# A three-helix minibinder against an SRPBCC domain

The target is an SRPBCC domain-containing protein from Chloroflexota. The surface covered by the binder spans strands, loops and helices, mixing aromatic side chains and methionines with acidic patches. The binder's first helix runs along loops and reaches a helical stretch that its second helix also touches, while its third lies among the aromatic residues.

Target sequence: MSETMKTQLTTPSEREMLVTRTFDAPRDLVWQMWTRAEHLKHWWGPDGWSLPICEIDFRPGGSWFYCMAGPDDMQSCGKATYLEIAVPERLVYEDAFTDDAGNPMEGMPVAHITIEFVEAGDKTTVLNTVRYPTKEARDQVLAMGVQAGIDQTWNRLEAYLATMPV

Starting binder, 84 residues: SENKELLKFIKKFLRIQFILLEFIAFLREEVDKQFDPGSEEAKYIYDELDRLEKLNFETVKAMREYVEERSEALYDLFSFMGFR

Predicted starting complex, target first:
């Protein structure tokens, strides 16, 4: 295949994207990659960005506040609110763009994210469904080139998992 | 820095684009309420809304290309921003 992307993106409905990838790691470990700040700090965000702020209150109704830092003191923040936590197989949250104090950016879409962690032998398939407020918002995210951005980010996750003991 | 200012602009730009798309979605709902499906009035308004949406997407793609030419870090962030 001429593309190097390992991450698959499909559109199961008008307002949704489904992003899938199989990771060579057990489900409990892959679950920790999305739910523990000490792990998220190693992979969350695009190439060239770090995650100096990652604050998790891991319970339904709790929040995950994060700020990515890029070159030239660039910063981009978001805040998630957890809706459902079913360890170690299902995580549901809403995520919003924010300023550096965690205030939502009005006009930016709030995404509803469902992540499922499915055992595939000794590996884990992650199914990440994102639902946008409208079809039009979903289509704009596709126009922004989201598949490549996700693949890049999940490649960082794959690399981080490879450094961890089996 | 120049890239820090470009990031501020990108955030404002995307906010405006998403607001415009929210408005288009709202207008489609209002057309559905006020006109019969398949009427000449509904079709005419839908065609115009489709043209506005296409222009919006073309503008986003142009911004993406502009950003790519100026900063790899901003281009990578741009591609990530819709997915979190």

All structures and effects on binding described here come from computation, not experiment. Each round mutates the parent sequence, meaning the best binder so far, and is judged against it.

## Round 1: L21S and S79Q

For this binder, L21S with S79Q is predicted to help binding. In helix 1, L21 rests against the target's E136 and Q140; serine keeps the E136 contact and hydrogen-bonds to Q140. In helix 3, glutamine reaches target G145, which S79 only grazes. Although the binder's N56 and R64 lose hydrogen bonds, polar residues may suit this partly polar surface. Both mutations enter the parent sequence, with neither credited alone.

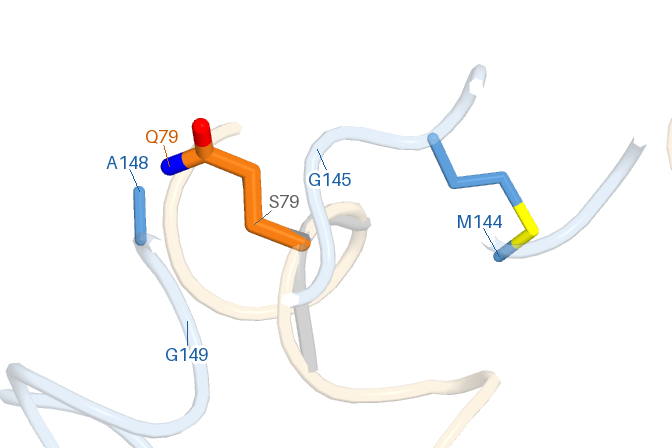
S79Q near target M144, G145, A148 and G149, with the old side chain gray, the new one orange and target residues blue. Dashes in these pictures mark polar contacts in a single prediction; some don't hold up in repeat predictions, and the text doesn't count them.

## Round 2: K11L and L74Y

Adding K11L and L74Y should make binding weaker in the model. K11 in helix 1 donates a hydrogen bond to the backbone of target Q75, whereas leucine finds no lasting partner. In helix 3, tyrosine trades L74's contact with target M74 for W49, P71 and a hydrogen bond to D72. Either loss could outweigh these gains, and the pair is dropped.

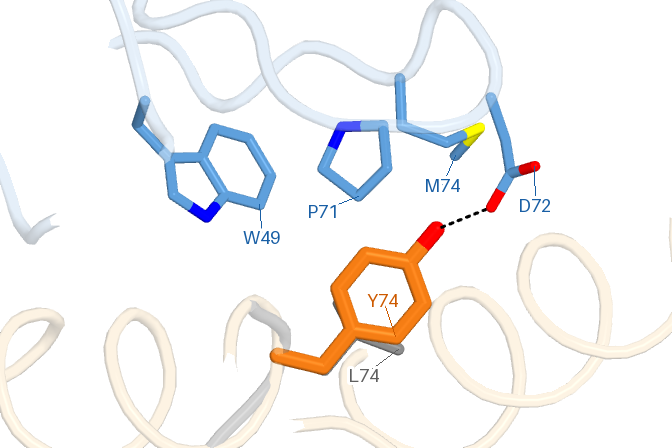
L74Y beside target W49, P71, D72 and M74.

## Round 3: F78I and R84Q

With F78I and R84Q, the binder is expected to bind about as tightly. Isoleucine preserves the helix 3 contact with target M144. At the C terminus, glutamine gives up arginine's salt bridge to target D95 but still hydrogen-bonds to Y66 and touches F97. The salt bridge appears dispensable in this combination, and the parent sequence stands.

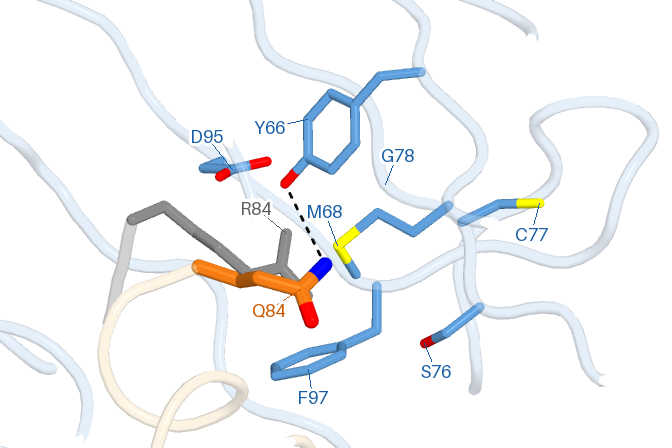
R84Q among target Y66, M68, S76, C77, G78, D95 and F97.

## Round 4: K4R and F83K

The combination of K4R and F83K is predicted to be binding-neutral. K4 touches target D72 and D73, while arginine hydrogen-bonds to the D72 backbone. F83, ending helix 3, sits among target V19, N128, V130, V146 and I150; lysine keeps I150 and adds W44. A charge in such nonpolar surroundings would usually be costly, and the contacts do not explain the tolerance. Neither mutation is kept.

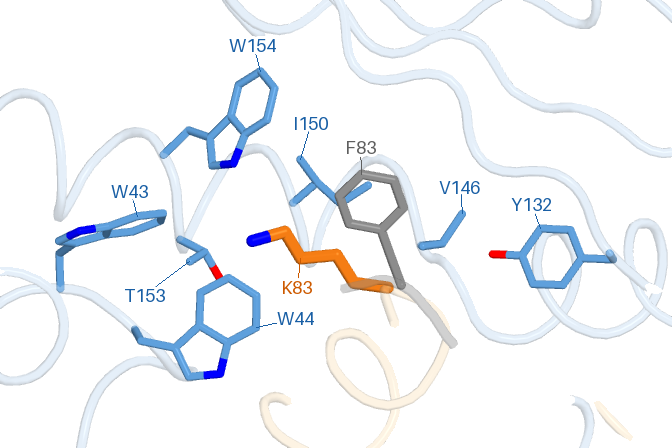
F83K amid target W43, W44, Y132, V146, I150, T153 and W154.

## Round 5: F80W and G82A

Introducing F80W and G82A is expected to weaken binding. Tryptophan retains F80's contacts with target W44, G45, P46, M68 and T153 and adds Y66. Alanine keeps G82's backbone hydrogen bond to Y132 and also meets V141, M144 and V146. However, the binder's R84 loses its hydrogen bonds to target Y66 and Y93. Extra bulk on helix 3 may displace the terminus, and both mutations are discarded.

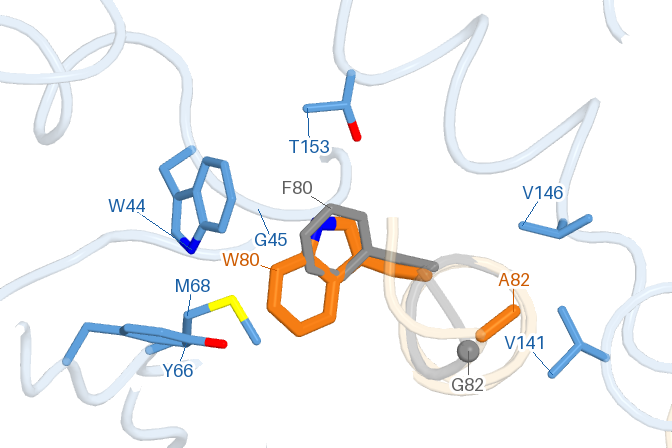
F80W and G82A with target W44, G45, Y66, M68, V141, V146 and T153.

## Round 6: E53H and R84Q

With E53H and R84Q, the binder is expected to bind more tightly. E53 in helix 2 forms a salt bridge with target K135 but lies close to the like charges of E136 and D139. Histidine touches both acids and hydrogen-bonds to D139. Q84 loses the D95 salt bridge, keeps a hydrogen bond to Y66 and gains one to the C77 backbone.

Since R84Q was part of a neutral pair in round 3, relief of repulsion at position 53 is the likelier cause, though E53H is not tested alone. Both mutations join the parent sequence.

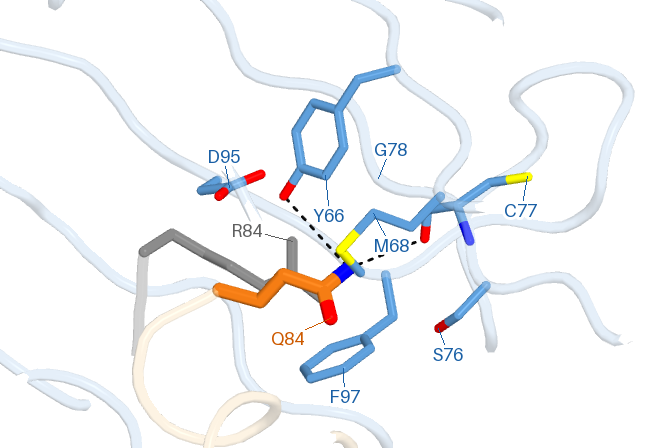
R84Q with target Y66, M68, S76, C77, G78, D95 and F97.

## Round 7: N3G and M81L

For this binder, N3G plus M81L is modelled as binding-neutral. Glycine removes N3's hydrogen bond to target D72 and hardly reaches M74. In helix 3, leucine takes over methionine's place against target F97, a like-for-like hydrophobic exchange. The bond at the start of helix 1 seems to matter little. The parent sequence is retained.

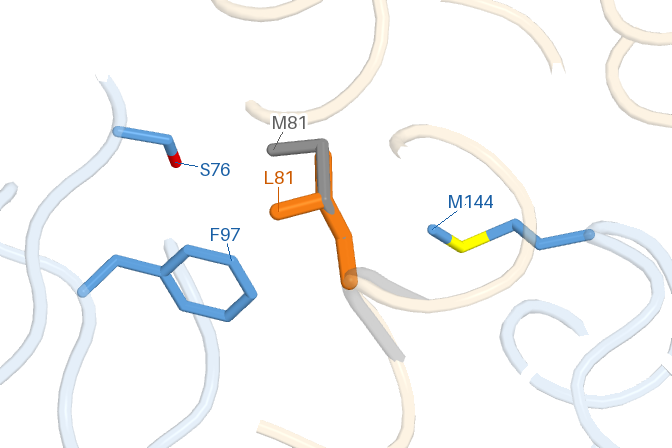
M81L near target S76, F97 and M144.

## Round 8: Q17T and F78Y

Adding Q17T and F78Y should leave predicted binding no different. In helix 1, threonine's hydroxyl can stand in for glutamine's amide, and the hydrogen bond to target Q140 survives. Tyrosine lies against target M144 as phenylalanine does. Each mutation preserves its local interaction, and neither is adopted.

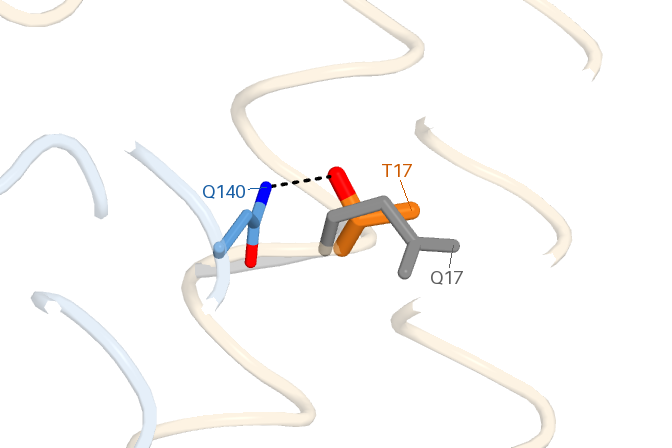
Q17T next to target Q140.

## Round 9: F78Y and M81L

With F78Y and M81L together, the binder is expected to bind just as tightly. Position 78 still meets target M144 and position 81 still meets F97. These helix 3 sites appear to accept more than one hydrophobic shape. The parent sequence stays.

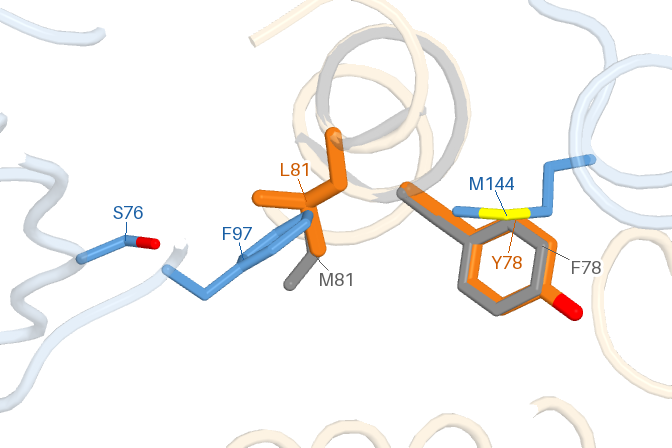
M81L and F78Y with target S76, F97 and M144.

## Round 10: F18R and F78I

The pair F18R and F78I is predicted to hinder binding severely. F18 in helix 1 nestles among target M108, P109, A137, Q140, V141 and M144; arginine holds only P109. The binder's Q17 and S21 also lose their hydrogen bonds to Q140. Isoleucine keeps its M144 contact and was tolerated in round 3, so replacing the ring in this largely nonpolar pocket with a charge probably does the damage. Both mutations are rejected.

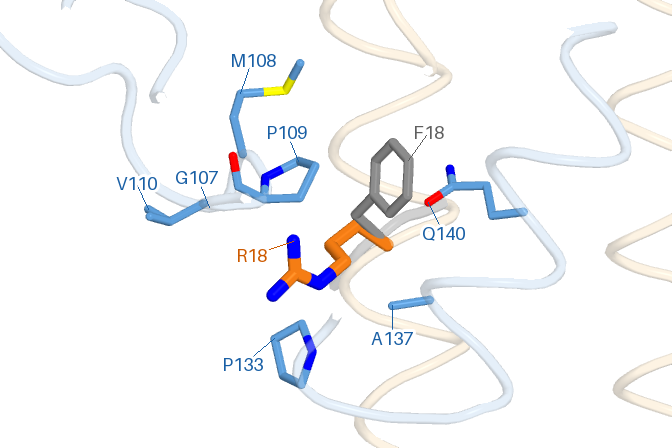
F18R among target G107, M108, P109, V110, P133, A137 and Q140.

## Round 11: N3A and Q84R

Adding N3A and Q84R should make no real difference to computed binding. Alanine touches target M74 but loses the hydrogen bond to D72. The restored arginine keeps glutamine's contacts with target Y66, C77 and F97 and adds a hydrogen bond to S76. Both ends of the binder seem permissive, and the parent sequence is unchanged.

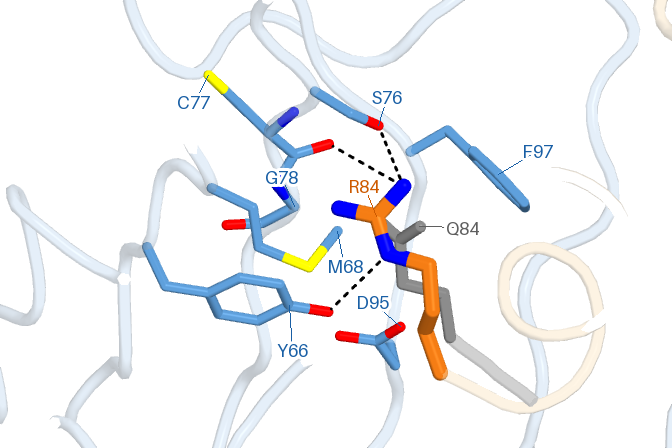
Q84R beside target Y66, M68, S76, C77, G78, D95 and F97.

## Round 12: N3G and F78Y

With N3G and F78Y, the binder is expected to hold on about as well. Glycine again forfeits the bond to target D72, while tyrosine maintains the contact with M144. This agrees with their behavior in other pairings, and neither is carried forward.

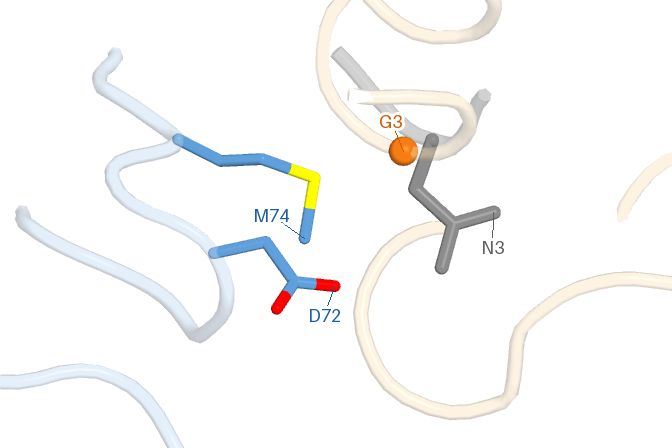
N3G near target D72 and M74.

## Round 13: Q17T and I19K

For this binder, Q17T with I19K is predicted to be binding-neutral. Threonine again hydrogen-bonds to target Q140. Lysine keeps I19's contact with G107 and adds a salt bridge to E106, while the binder's R15 shifts its packing from E106 to M105 and M108. Ion pairs on a loop may gain little because water competes for both charges. The parent sequence remains.

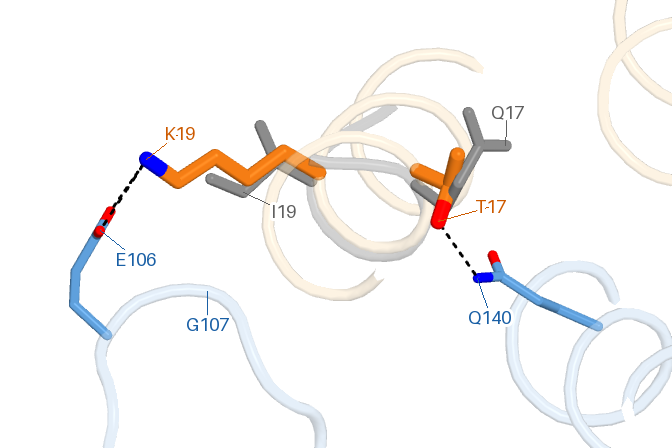
I19K and Q17T with target E106, G107 and Q140.

## Round 14: A73W and D76E

Introducing A73W and D76E into helix 3 is expected to leave binding much the same. Tryptophan keeps alanine's contact with target P71 and its backbone hydrogen bond to W49, adding only G48. Glutamate hydrogen-bonds to target Q152 as aspartate does. The larger side chains apparently find little new to grip and are not kept.

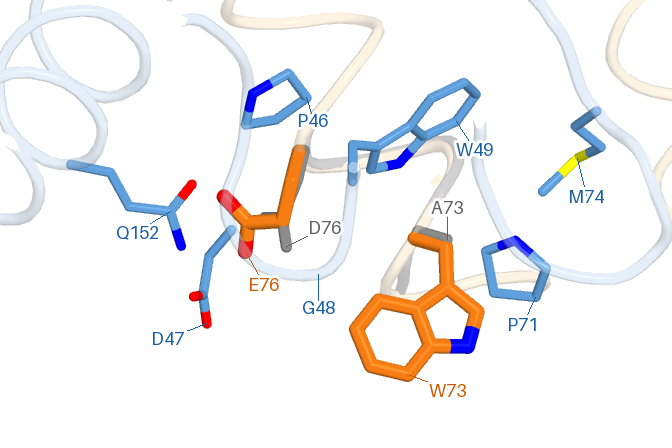
A73W and D76E along target P46, D47, G48, W49, P71, M74 and Q152.

## Round 15: F18L and M81D

With F18L and M81D, the binder is expected to bind less tightly. Leucine reaches target M108 and P109 but loses F18's hold on A137, Q140, V141 and M144. Aspartate still touches target F97, but sets a negative charge against an aromatic ring. An underfilled pocket, a poorly solvated charge or both could be responsible. The pair is dropped.

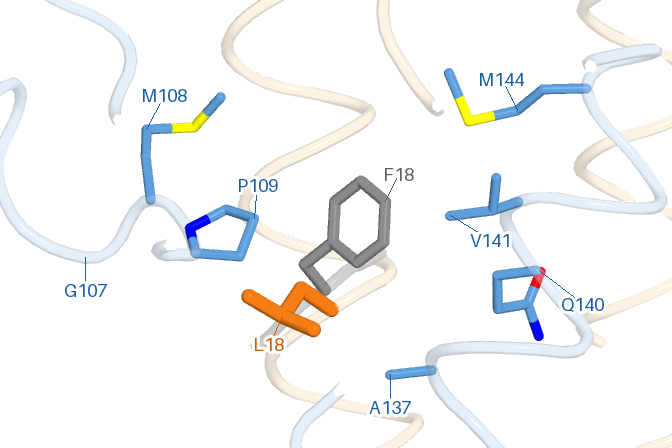
F18L among target G107, M108, P109, A137, Q140, V141 and M144.

## Round 16: F57L and Q84R

The combination of F57L and Q84R is modelled as binding-neutral. In helix 2, leucine keeps phenylalanine's contacts with target D139 and A143 and adds Q140, while the binder's Q17 loses its bond to Q140. Arginine regains the salt bridge with target D95, which again seems to count for little. The parent sequence stands.

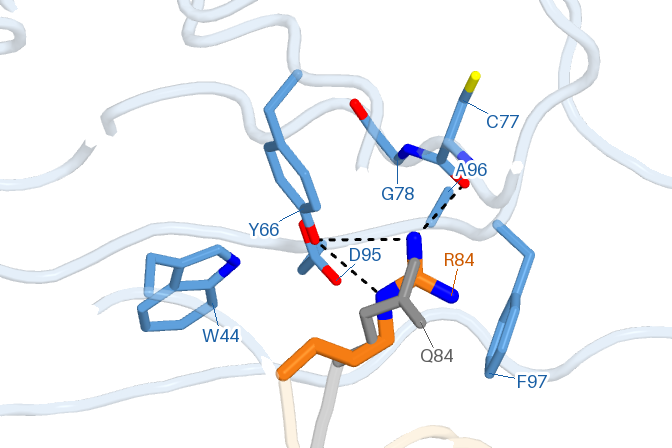
Q84R with target W44, Y66, C77, G78, D95, A96 and F97.

## Round 17: L7E and L14K

Adding L7E and L14K to helix 1 should make predicted binding weaker. Glutamate keeps L7's contact with target M74 and gains a hydrogen bond to the Q75 backbone. L14 lies against target M108 and M144; lysine leaves M144 and sits among F97, M108 and P109. Both mutations put charges against nonpolar side chains without forming a salt bridge, which plausibly explains the loss. Neither is kept.

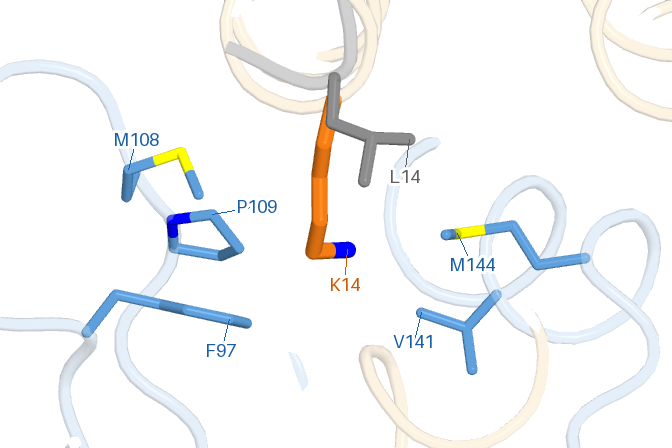
L14K among target F97, M108, P109, V141 and M144.

## The resulting binder

The best design comes from round 6 and carries L21S, E53H, S79Q and R84Q. Its interface is confidently modelled, and it is predicted to bind better than the starting binder.

Final sequence: SENKELLKFIKKFLRIQFILSEFIAFLREEVDKQFDPGSEEAKYIYDELDRLHKLNFETVKAMREYVEERSEALYDLFQFMGFQ

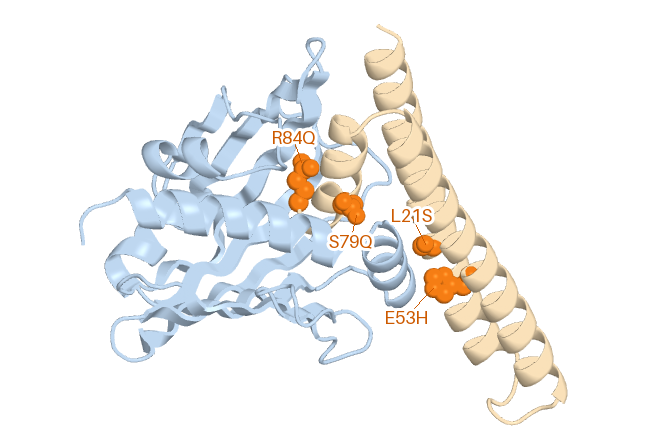
The final complex, with the target pale blue, the binder pale orange and side chains that differ from the start as orange spheres.

## What this target asks of a binder

The predictions favor a hydrophobic core, most clearly phenylalanine at binder position 18, between the target's M108–P109 loop and A137–M144 helix. Leucines at 7 and 14 cover target methionines, and F80 and G82 seat helix 3. Positions 57, 78 and 81 accept other hydrophobic side chains. Because mutations come in pairs, all these assignments are inferences.

Around the core, the predictions favor uncharged polar residues: serine at 21 facing target Q140, histidine at 53 beside E136 and D139, and glutamine at 79. K11 and L74 are best retained, whereas positions 3 and 84 are forgiving and salt bridges from 19 or 84 bring no evident gain.

They disfavor shrinking or charging position 18, placing charges at 7, 14 or 81, enlarging 80 and 82 together, and facing the target's acidic patch with another acid at 53.